Nanobody mutations at the surface of a plant SPT4

A valine sits on a helix of the transcription elongation factor SPT4 homolog from rosids, a small hydrophobic side chain with glutamates on either side. It lies in the site covered by our binder, a 122-residue nanobody. Every structure here is a model, and every verdict on binding is computed from it rather than measured.

The target sequence: MASAPAQIPTSFGHELRACLRCRLVKTYDQFRESGCENCPFFKMDEDHERVVECTTPNFNGIISVMDPARSWAARWLRIGRFVPGCYTLAVSEALPEDLQNLCEEERVQYAPPKRV

The starting nanobody: EVQLVESGGGLVQPGGSLTLSCAASGFAVSDRYMAWYRQAPGKKRELVAGILSSGYTHYADSVKGRFTISRDNAKNSVYLQMNSLRAEDTAVYYCAALVTLRDLGGTRKRYWGQGTLVTVSS

Backbone model:
């Protein structure tokens, strides 16, 4: 329990987005202000382009996870090692290739969504 | 396939106004992120303004309050209204779109126009 919880979306009038790697859900402004708490290497808090490239508005389902390390839902969703926060059940888009390469360089896991 | 064509650049006096247009084909502008970038000689390309699929807009600090990005879905076009222009706004302006390629597993690709030159000079 070393990590602070992620921000919780504060307004439904702003566009909600999901991180393409960890599936954390926040508003555009929250990602721009503080980045993704699980993916600091994306550096979304440094520029708008990173937010747009690393997140998507096209996601399905939201669940709030208060204690990911001890949550059966978080284990099922493969987010048990991520910070507490709101997460989507699925994203339908993949990270751009150069950001997938960044994940490999940072030695973090990334799995693109399965095609149907 | 996907094309972006900018227009509206030109020579304008400091303090003046100019409207840039970006006509898109091959996709609907309403469904995706659209942005304007600019590149001055010897400098890196920088984001100027963006409009999200929801209609939410954002701007570089250097242009806030002076530039406005907008979208016209009927004309499948995006615009940049530039007011109170300064010499530092001189650059080639590029329209960009982030388009999802469904046949490649939802891969996202950024597309660029050829650019339109804006010169702000007395």
């Amino acid at each position: 329990m070393a990590s602070a919880p992620a921000q919780i979306p504060t307004s439904f009038g702003h566009e909600l987005r999901a991180c393409l790697r960890c599936r954390l859900v926040k508003t555009y402004d929250q990602f721009r202000e503080s980045g993704c708490e699980n993916c600091p290497f994306f550096k979304m808090d440094e520029d708008h382009e990173r937010v747009v490239e690393c997140t998507t508005p096209n996601f399905n389902g939201i669940i709030s996870v208060m204690d990911p390390a001890r949550s059966w839902a978080a284990r099922w969703l493969r987010i048990g090692r991520f910070v507490p926060g709101c997460y989507t059940l699925a994203v339908s888009e993949a990270l751009p290739e150069d950001l997938q390469n960044l994940c490999e360089e940072e030695r973090v896991q990334y799995a693109p969504p399965k095609r149907v | 396939e996907v094309q972006l064509v900018e227009s509206g650049g030109g020579l304008v006096q400091p303090g003046g106004s100019l409207t840039l247009s970006c006509a898109a084909s091959g996709f609907a502008v309403s469904d995706r992120y659209m942005a304007w970038y600019r590149q001055a000689p010897g400098k890196k390309r920088e984001l100027v303004a963006g409009i999200l699929s929801s209609g939410y807009t954002h701007y570089a600090d250097s242009v806030k309050g002076r530039f406005t990005i907008s979208r016209d879905n009927a004309k499948n076009s995006v615009y940049l209204q530039m007011n109170s222009l300064r010499a530092e706004d001189t650059a080639v302006y590029y329209c960009a779109a982030l388009v999802t390629l469904r046949d490649l597993g939802g891969t996202r690709k950024r597309y660029w126009g050829q650019g339109t030159l804006v010169t702000v000079s007395s």

Residues are numbered sequentially along each chain, not by an antibody scheme. That valine is the target's V52, flanked by E49 and E53, and the binder's Y33 and L98 rest against it. The binder's CDR2 loop meets target E15, Y28 and H48, while CDR3 reaches a target loop at E93 and A94. Each design is built on and compared with the reference, the best design so far, which at first is the starting nanobody.

Would Y33G+Y56F make the binder better? Probably not; it looks worse. In the reference, binder Y33 covers target V52, and binder Y56 touches target H14, Y28 and D29, hydrogen bonding to the last. The mutations remove one side chain and one hydroxyl, but the design has no reliable pose, and their effects cannot be separated.

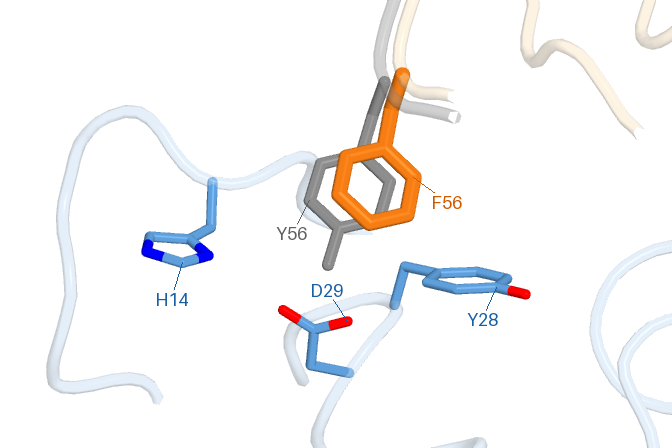
Y56F beside target H14, Y28 and D29, with the old side chain gray, the new one orange and target residues blue. Dashes in these pictures mark polar contacts in a single prediction; the text follows the consensus of the predictions, so the two can differ.

Does S54P leave predicted binding increased, decreased or unchanged? Decreased. The binder's serine hydrogen bonds to target E15 through both backbone and side chain. Proline has neither an amide hydrogen nor a hydroxyl to donate, and it makes no lasting target contact, which likely explains the drop.

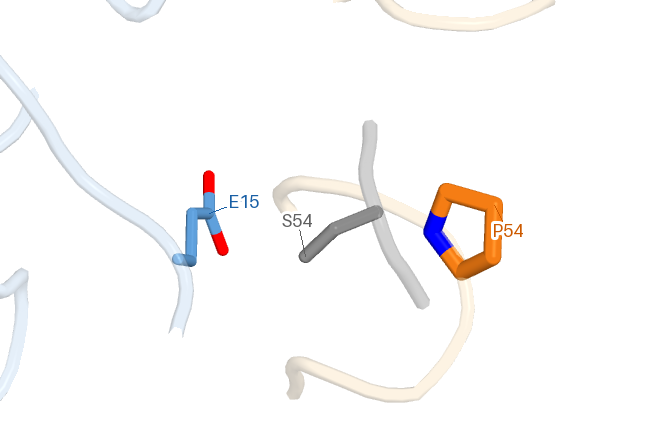
S54P beside target E15.

Compared with the reference, does H58Y have improved binding? Yes, predicted binding improves. Both histidine and tyrosine lie against target H48, but binder Y33 now also touches H48 and hydrogen bonds to it and to target E49. The larger ring may help settle Y33 against the helix. This design becomes the reference.

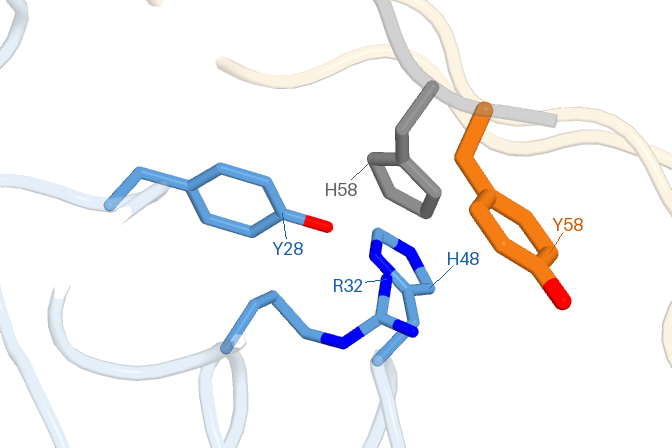
H58Y with target Y28, R32 and H48.

Might Y56L be expected to bind more poorly? No; binding should be similar. In the current reference, binder Y56 rests only on target Y28, and leucine does the same, although binder S54 loses its packing against target E15. A nonaromatic hydrophobic side chain seems sufficient here. The reference keeps its tyrosine.

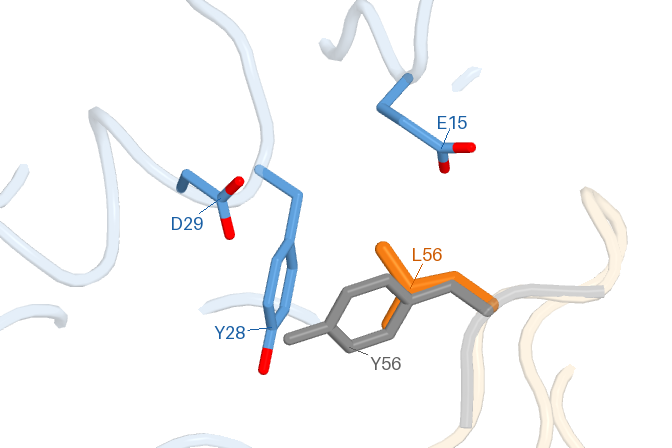
Y56L with target E15, Y28 and D29.

Is Y56R expected to increase affinity? No; a large decrease is expected. The tyrosine that leans on target Y28 gives way to a flexible, charged side chain, and the model cannot place the binder with confidence. Despite the target's acidic D29 nearby, this position seems to prefer a hydrophobic surface.

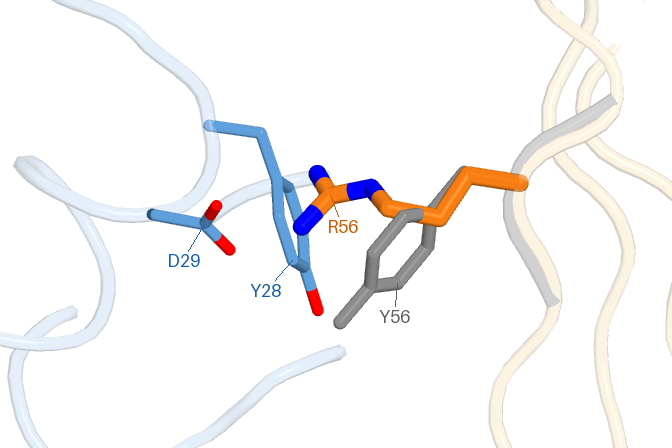
Y56R laid onto the reference pose, with target Y28 and D29.

How would S54D change the binder's engagement with the target? It greatly weakens predicted engagement. Serine's hydrogen bond to target E15 goes, and aspartate touches target H14 instead, plausibly repelled by E15's matching charge. Binder Y58 picks up target Y28 and V52, but binder Y33 lets go of target H48.

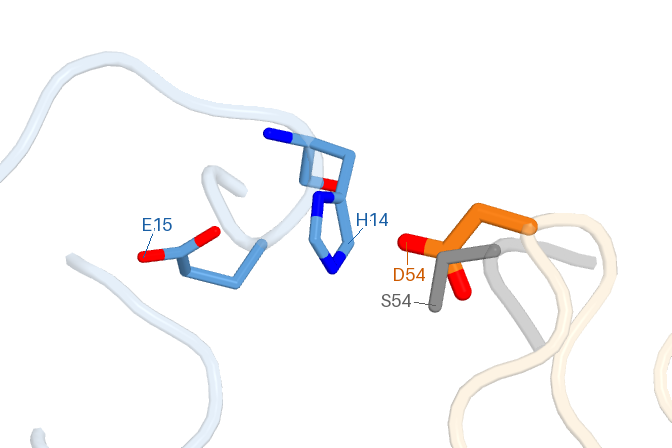
S54D with target H14 and E15.

Would Y33F+T107R make the binder better? Probably not; it looks far worse. Phenylalanine still covers target V52, but it has no hydroxyl to bond with target H48 and E49, and the packing on H48 goes too. Binder position 107 only grazes the target around A94 and E97, as threonine or arginine. The lost bonds are a plausible cause, though neither mutation is tested alone.

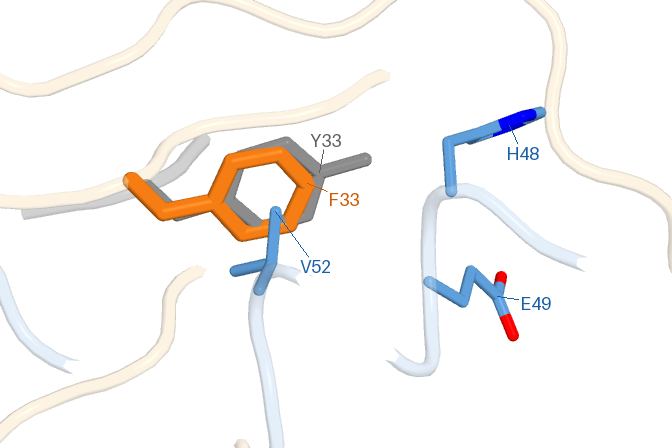
Y33F with target H48, E49 and V52.

Is predicted binding increased, decreased or unchanged by D103L+L104V? Decreased, by a wide margin. In the reference, binder D103 just brushes target R115, and binder L104 has no consistent partner. The design yields no dependable pose, and these sparse contacts do not explain the loss.

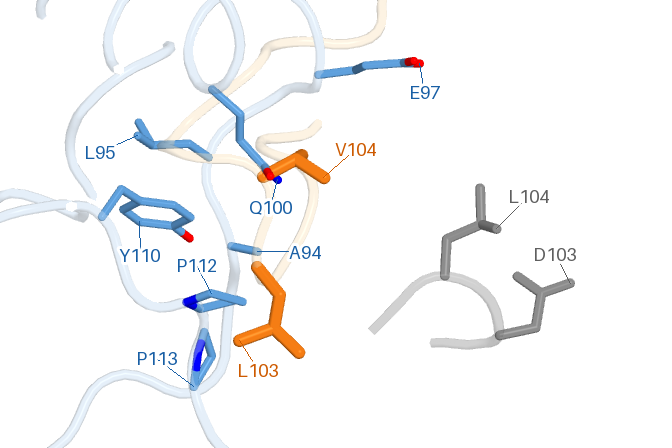
D103L+L104V laid onto the reference pose, with target residues including A94, E97, Q100 and P113.

Does R108K improve on the reference's binding? Yes, modelled binding improves. Arginine touches target L20, forms a salt bridge with E93 and hydrogen bonds to the backbone of V52, E53 and T55. Lysine keeps the V52 and T55 bonds and packing on E93, gives up the rest, and adds contact with target P96 and a backbone-to-backbone bond with A94. Both sit near the target's positive R17.

Elsewhere, binder L52, Y56 and L98 gain contact with target V52, H14 and E53, respectively, so the slimmer cation may let the interface seat more closely. R108K joins H58Y in the reference.

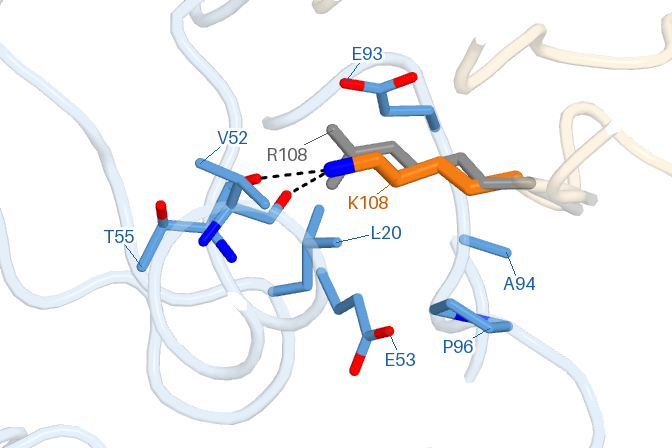
R108K with target L20, V52, E53, T55, E93, A94 and P96.

Might L98Y bind the target more poorly? Yes, much poorer binding is expected. Like leucine, tyrosine lies against target V52 and E53, and it even adds a hydrogen bond to E53. However, binder Y33 loses its bond to target E49, and binder L52 leaves target V52. The bulky ring may disturb the fit of its neighbors.

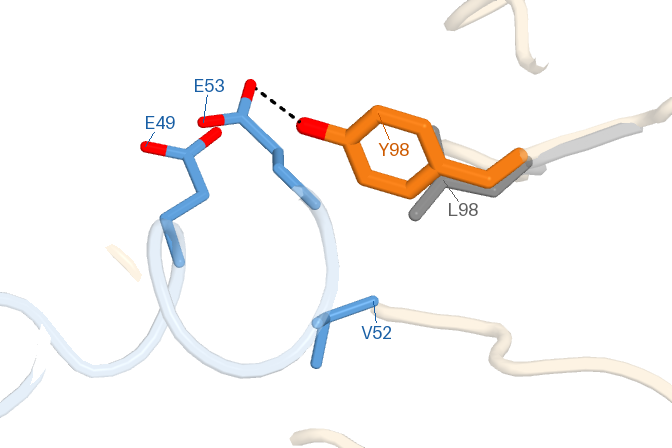
L98Y with target E49, V52 and E53.

Is L98Q expected to raise affinity? No; a steep fall is expected. Glutamine retains leucine's contact with target V52 but not E53. Binder Y33 comes off target H48 and binder L52 off target V52, despite new CDR2 contacts with target Y28 and D29. Together with L98Y, this suggests that position 98 suits a nonpolar side chain of moderate size.

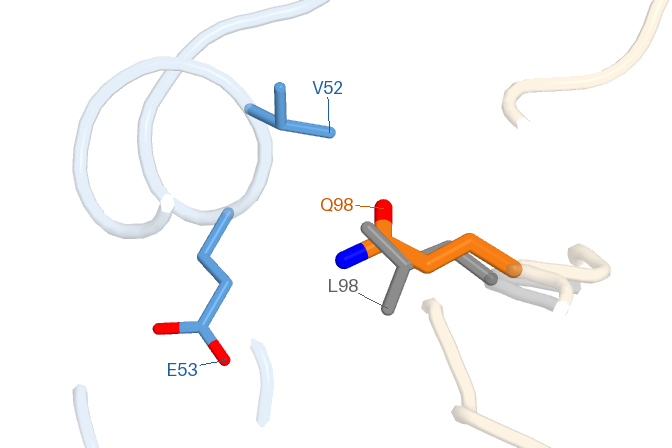
L98Q with target V52 and E53.

How would Y58S change engagement? It weakens engagement in the model. Tyrosine reaches target H48, whereas the short serine only skims target Y28 and R32. Binder Y33 gains packing on target E49 but loses its hold on H48, and binder L52 loses target V52. This fits the idea that a large ring at 58 supports Y33.

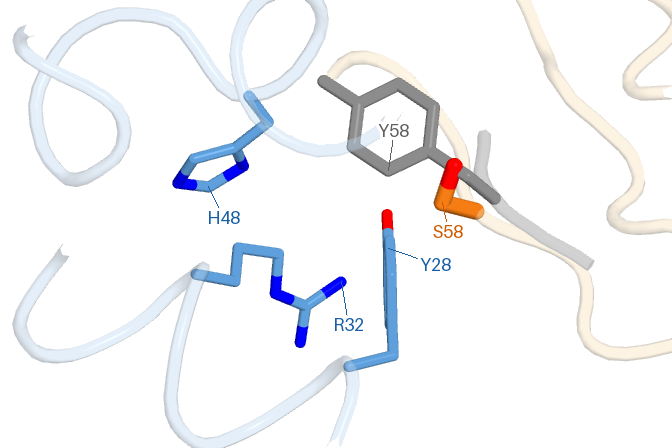
Y58S with target Y28, R32 and H48.

Would R32S+T107L make a better binder? Probably, yes. Binder position 32 has no stable target contact before or after. At 107, threonine touches target P96, while leucine spans both P96 and E97. Binder K108 gains a salt bridge to target E93, though binder S54 loses its backbone bond to target E15. More hydrophobic surface against the proline may help, but either mutation could be responsible. Both enter the reference.

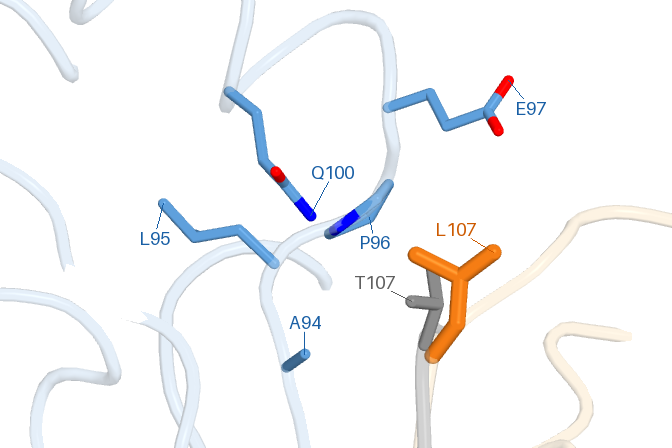
T107L with target A94, L95, P96, E97 and Q100.

With K108A, is predicted binding increased, decreased or unchanged? Sharply decreased. Lysine ties two parts of the target together, bonding to the backbone at V52 and T55 while pairing with E93. Alanine has neither the reach nor the charge for this, and the model finds no convincing pose.

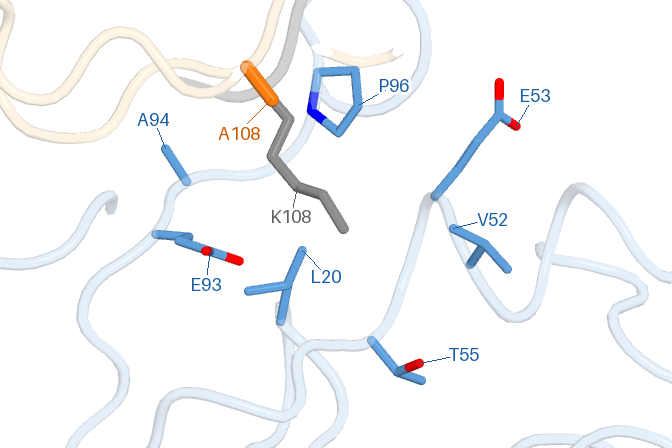
K108A with target residues including V52, T55, E93 and A94.

Does L52V bind better than the reference? No, predicted binding declines. The binder's leucine bridges target Y28 and V52, while its replacement only brushes target R17. Valine is also hydrophobic, but it is one carbon smaller and branches closer to the backbone, so it probably falls short of that patch.

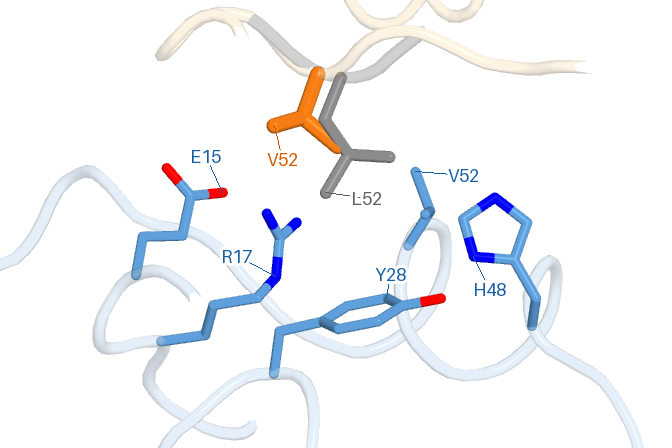
Binder L52V with target E15, R17, Y28, H48 and V52.

Might K108W be expected to bind more poorly? Yes, far poorer binding is expected. Tryptophan keeps the backbone bond to target A94 and spreads across L20, E53, T55, T56, E93 and P96. Yet lysine's salt bridge and its bonds to target V52 and T55 vanish, and binder L52 and L98 lose some packing. Broad contact apparently cannot replace a well-placed positive charge.

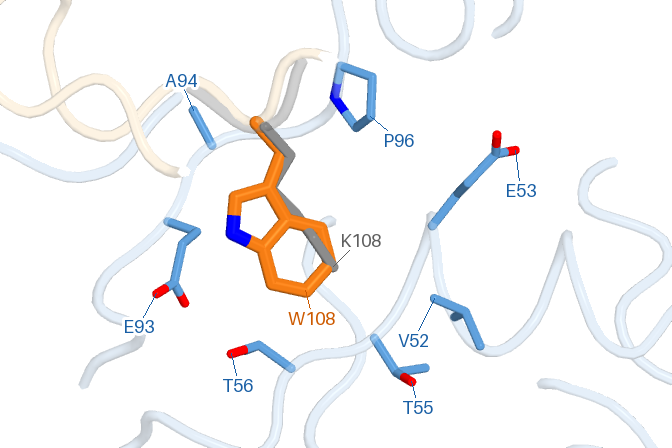
K108W with target V52, E53, T55, T56, E93, A94 and P96.

Is K108D+R110K expected to increase affinity? No; a large decrease is expected. In the reference, binder K108 pairs with target E93, and binder R110 with target E49 and E53. No trustworthy pose emerges for the design. Aspartate would plausibly be repelled by the acids and backbone oxygens that suit lysine, but the share due to R110K is unknown.

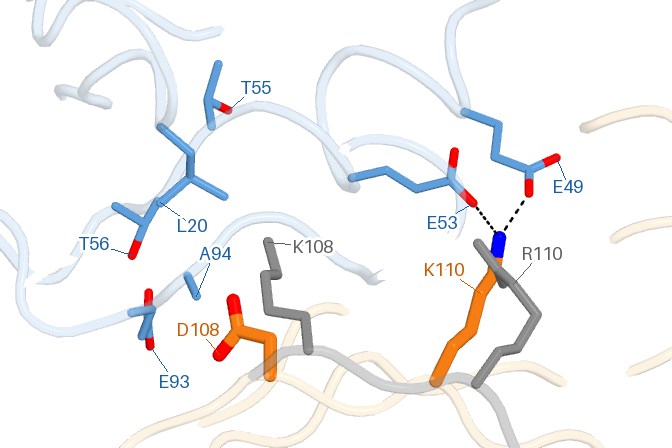
K108D+R110K with target residues including E49, E53, T55 and E93.

How would Y33H+T100K change engagement? It is predicted to weaken engagement severely. Binder Y33 covers target V52 and hydrogen bonds to H48 and E49, while binder T100 bonds to target E93. Histidine may be too short, and lysine may crowd binder K108, but the pose is uncertain and neither mutation can be singled out.

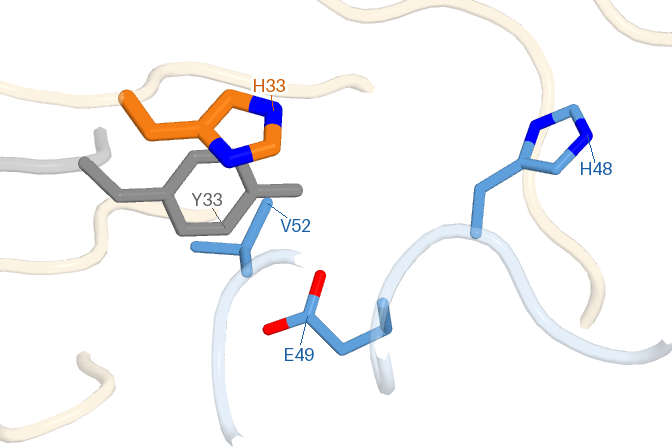
Y33H with target H48, E49 and V52.

The best design overall carries R32S+H58Y+T107L+R108K. It is predicted to bind far better than the start, and its interface is modelled with confidence.

Its sequence: EVQLVESGGGLVQPGGSLTLSCAASGFAVSDSYMAWYRQAPGKKRELVAGILSSGYTYYADSVKGRFTISRDNAKNSVYLQMNSLRAEDTAVYYCAALVTLRDLGGLKKRYWGQGTLVTVSS

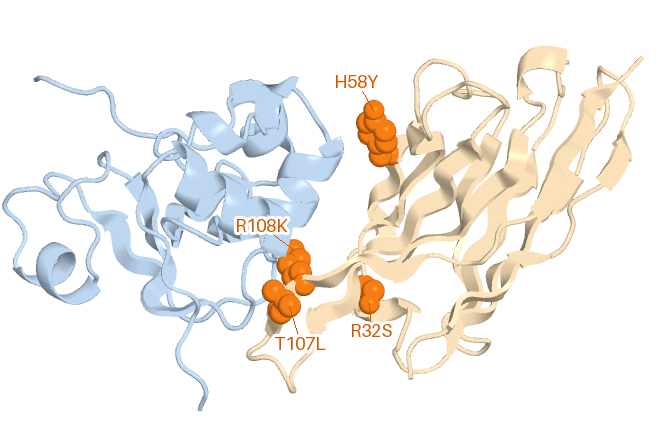
The whole final complex, with the target pale blue, the binder pale orange and side chains that differ from the start as orange spheres.

So what does this target want? The predictions favor close hydrophobic packing around target V52, supplied by binder Y33, L52 and L98. Tyrosines at binder positions 33 and 58 hold target H48, and either tyrosine or leucine at 56 covers target Y28. Around that core, polar groups meet the target's glutamates: binder S54 bonds to E15, Y33 and Y37 to E49, and T100 to E93, while R110 pairs with E49 and E53. Binder position 108 does best with a slender cation, lysine ahead of arginine. Leucine at 107 fits over target P96, though its benefit is seen only alongside R32S.

The predictions disfavor proline or aspartate at binder position 54, arginine at 56, smaller side chains at 52 and 58, a bulky or polar residue at 98, and loss of the positive charge at 108. Paired mutations also suggest caution in replacing Y33, or in changing D103 and L104, even though those two hardly meet the target.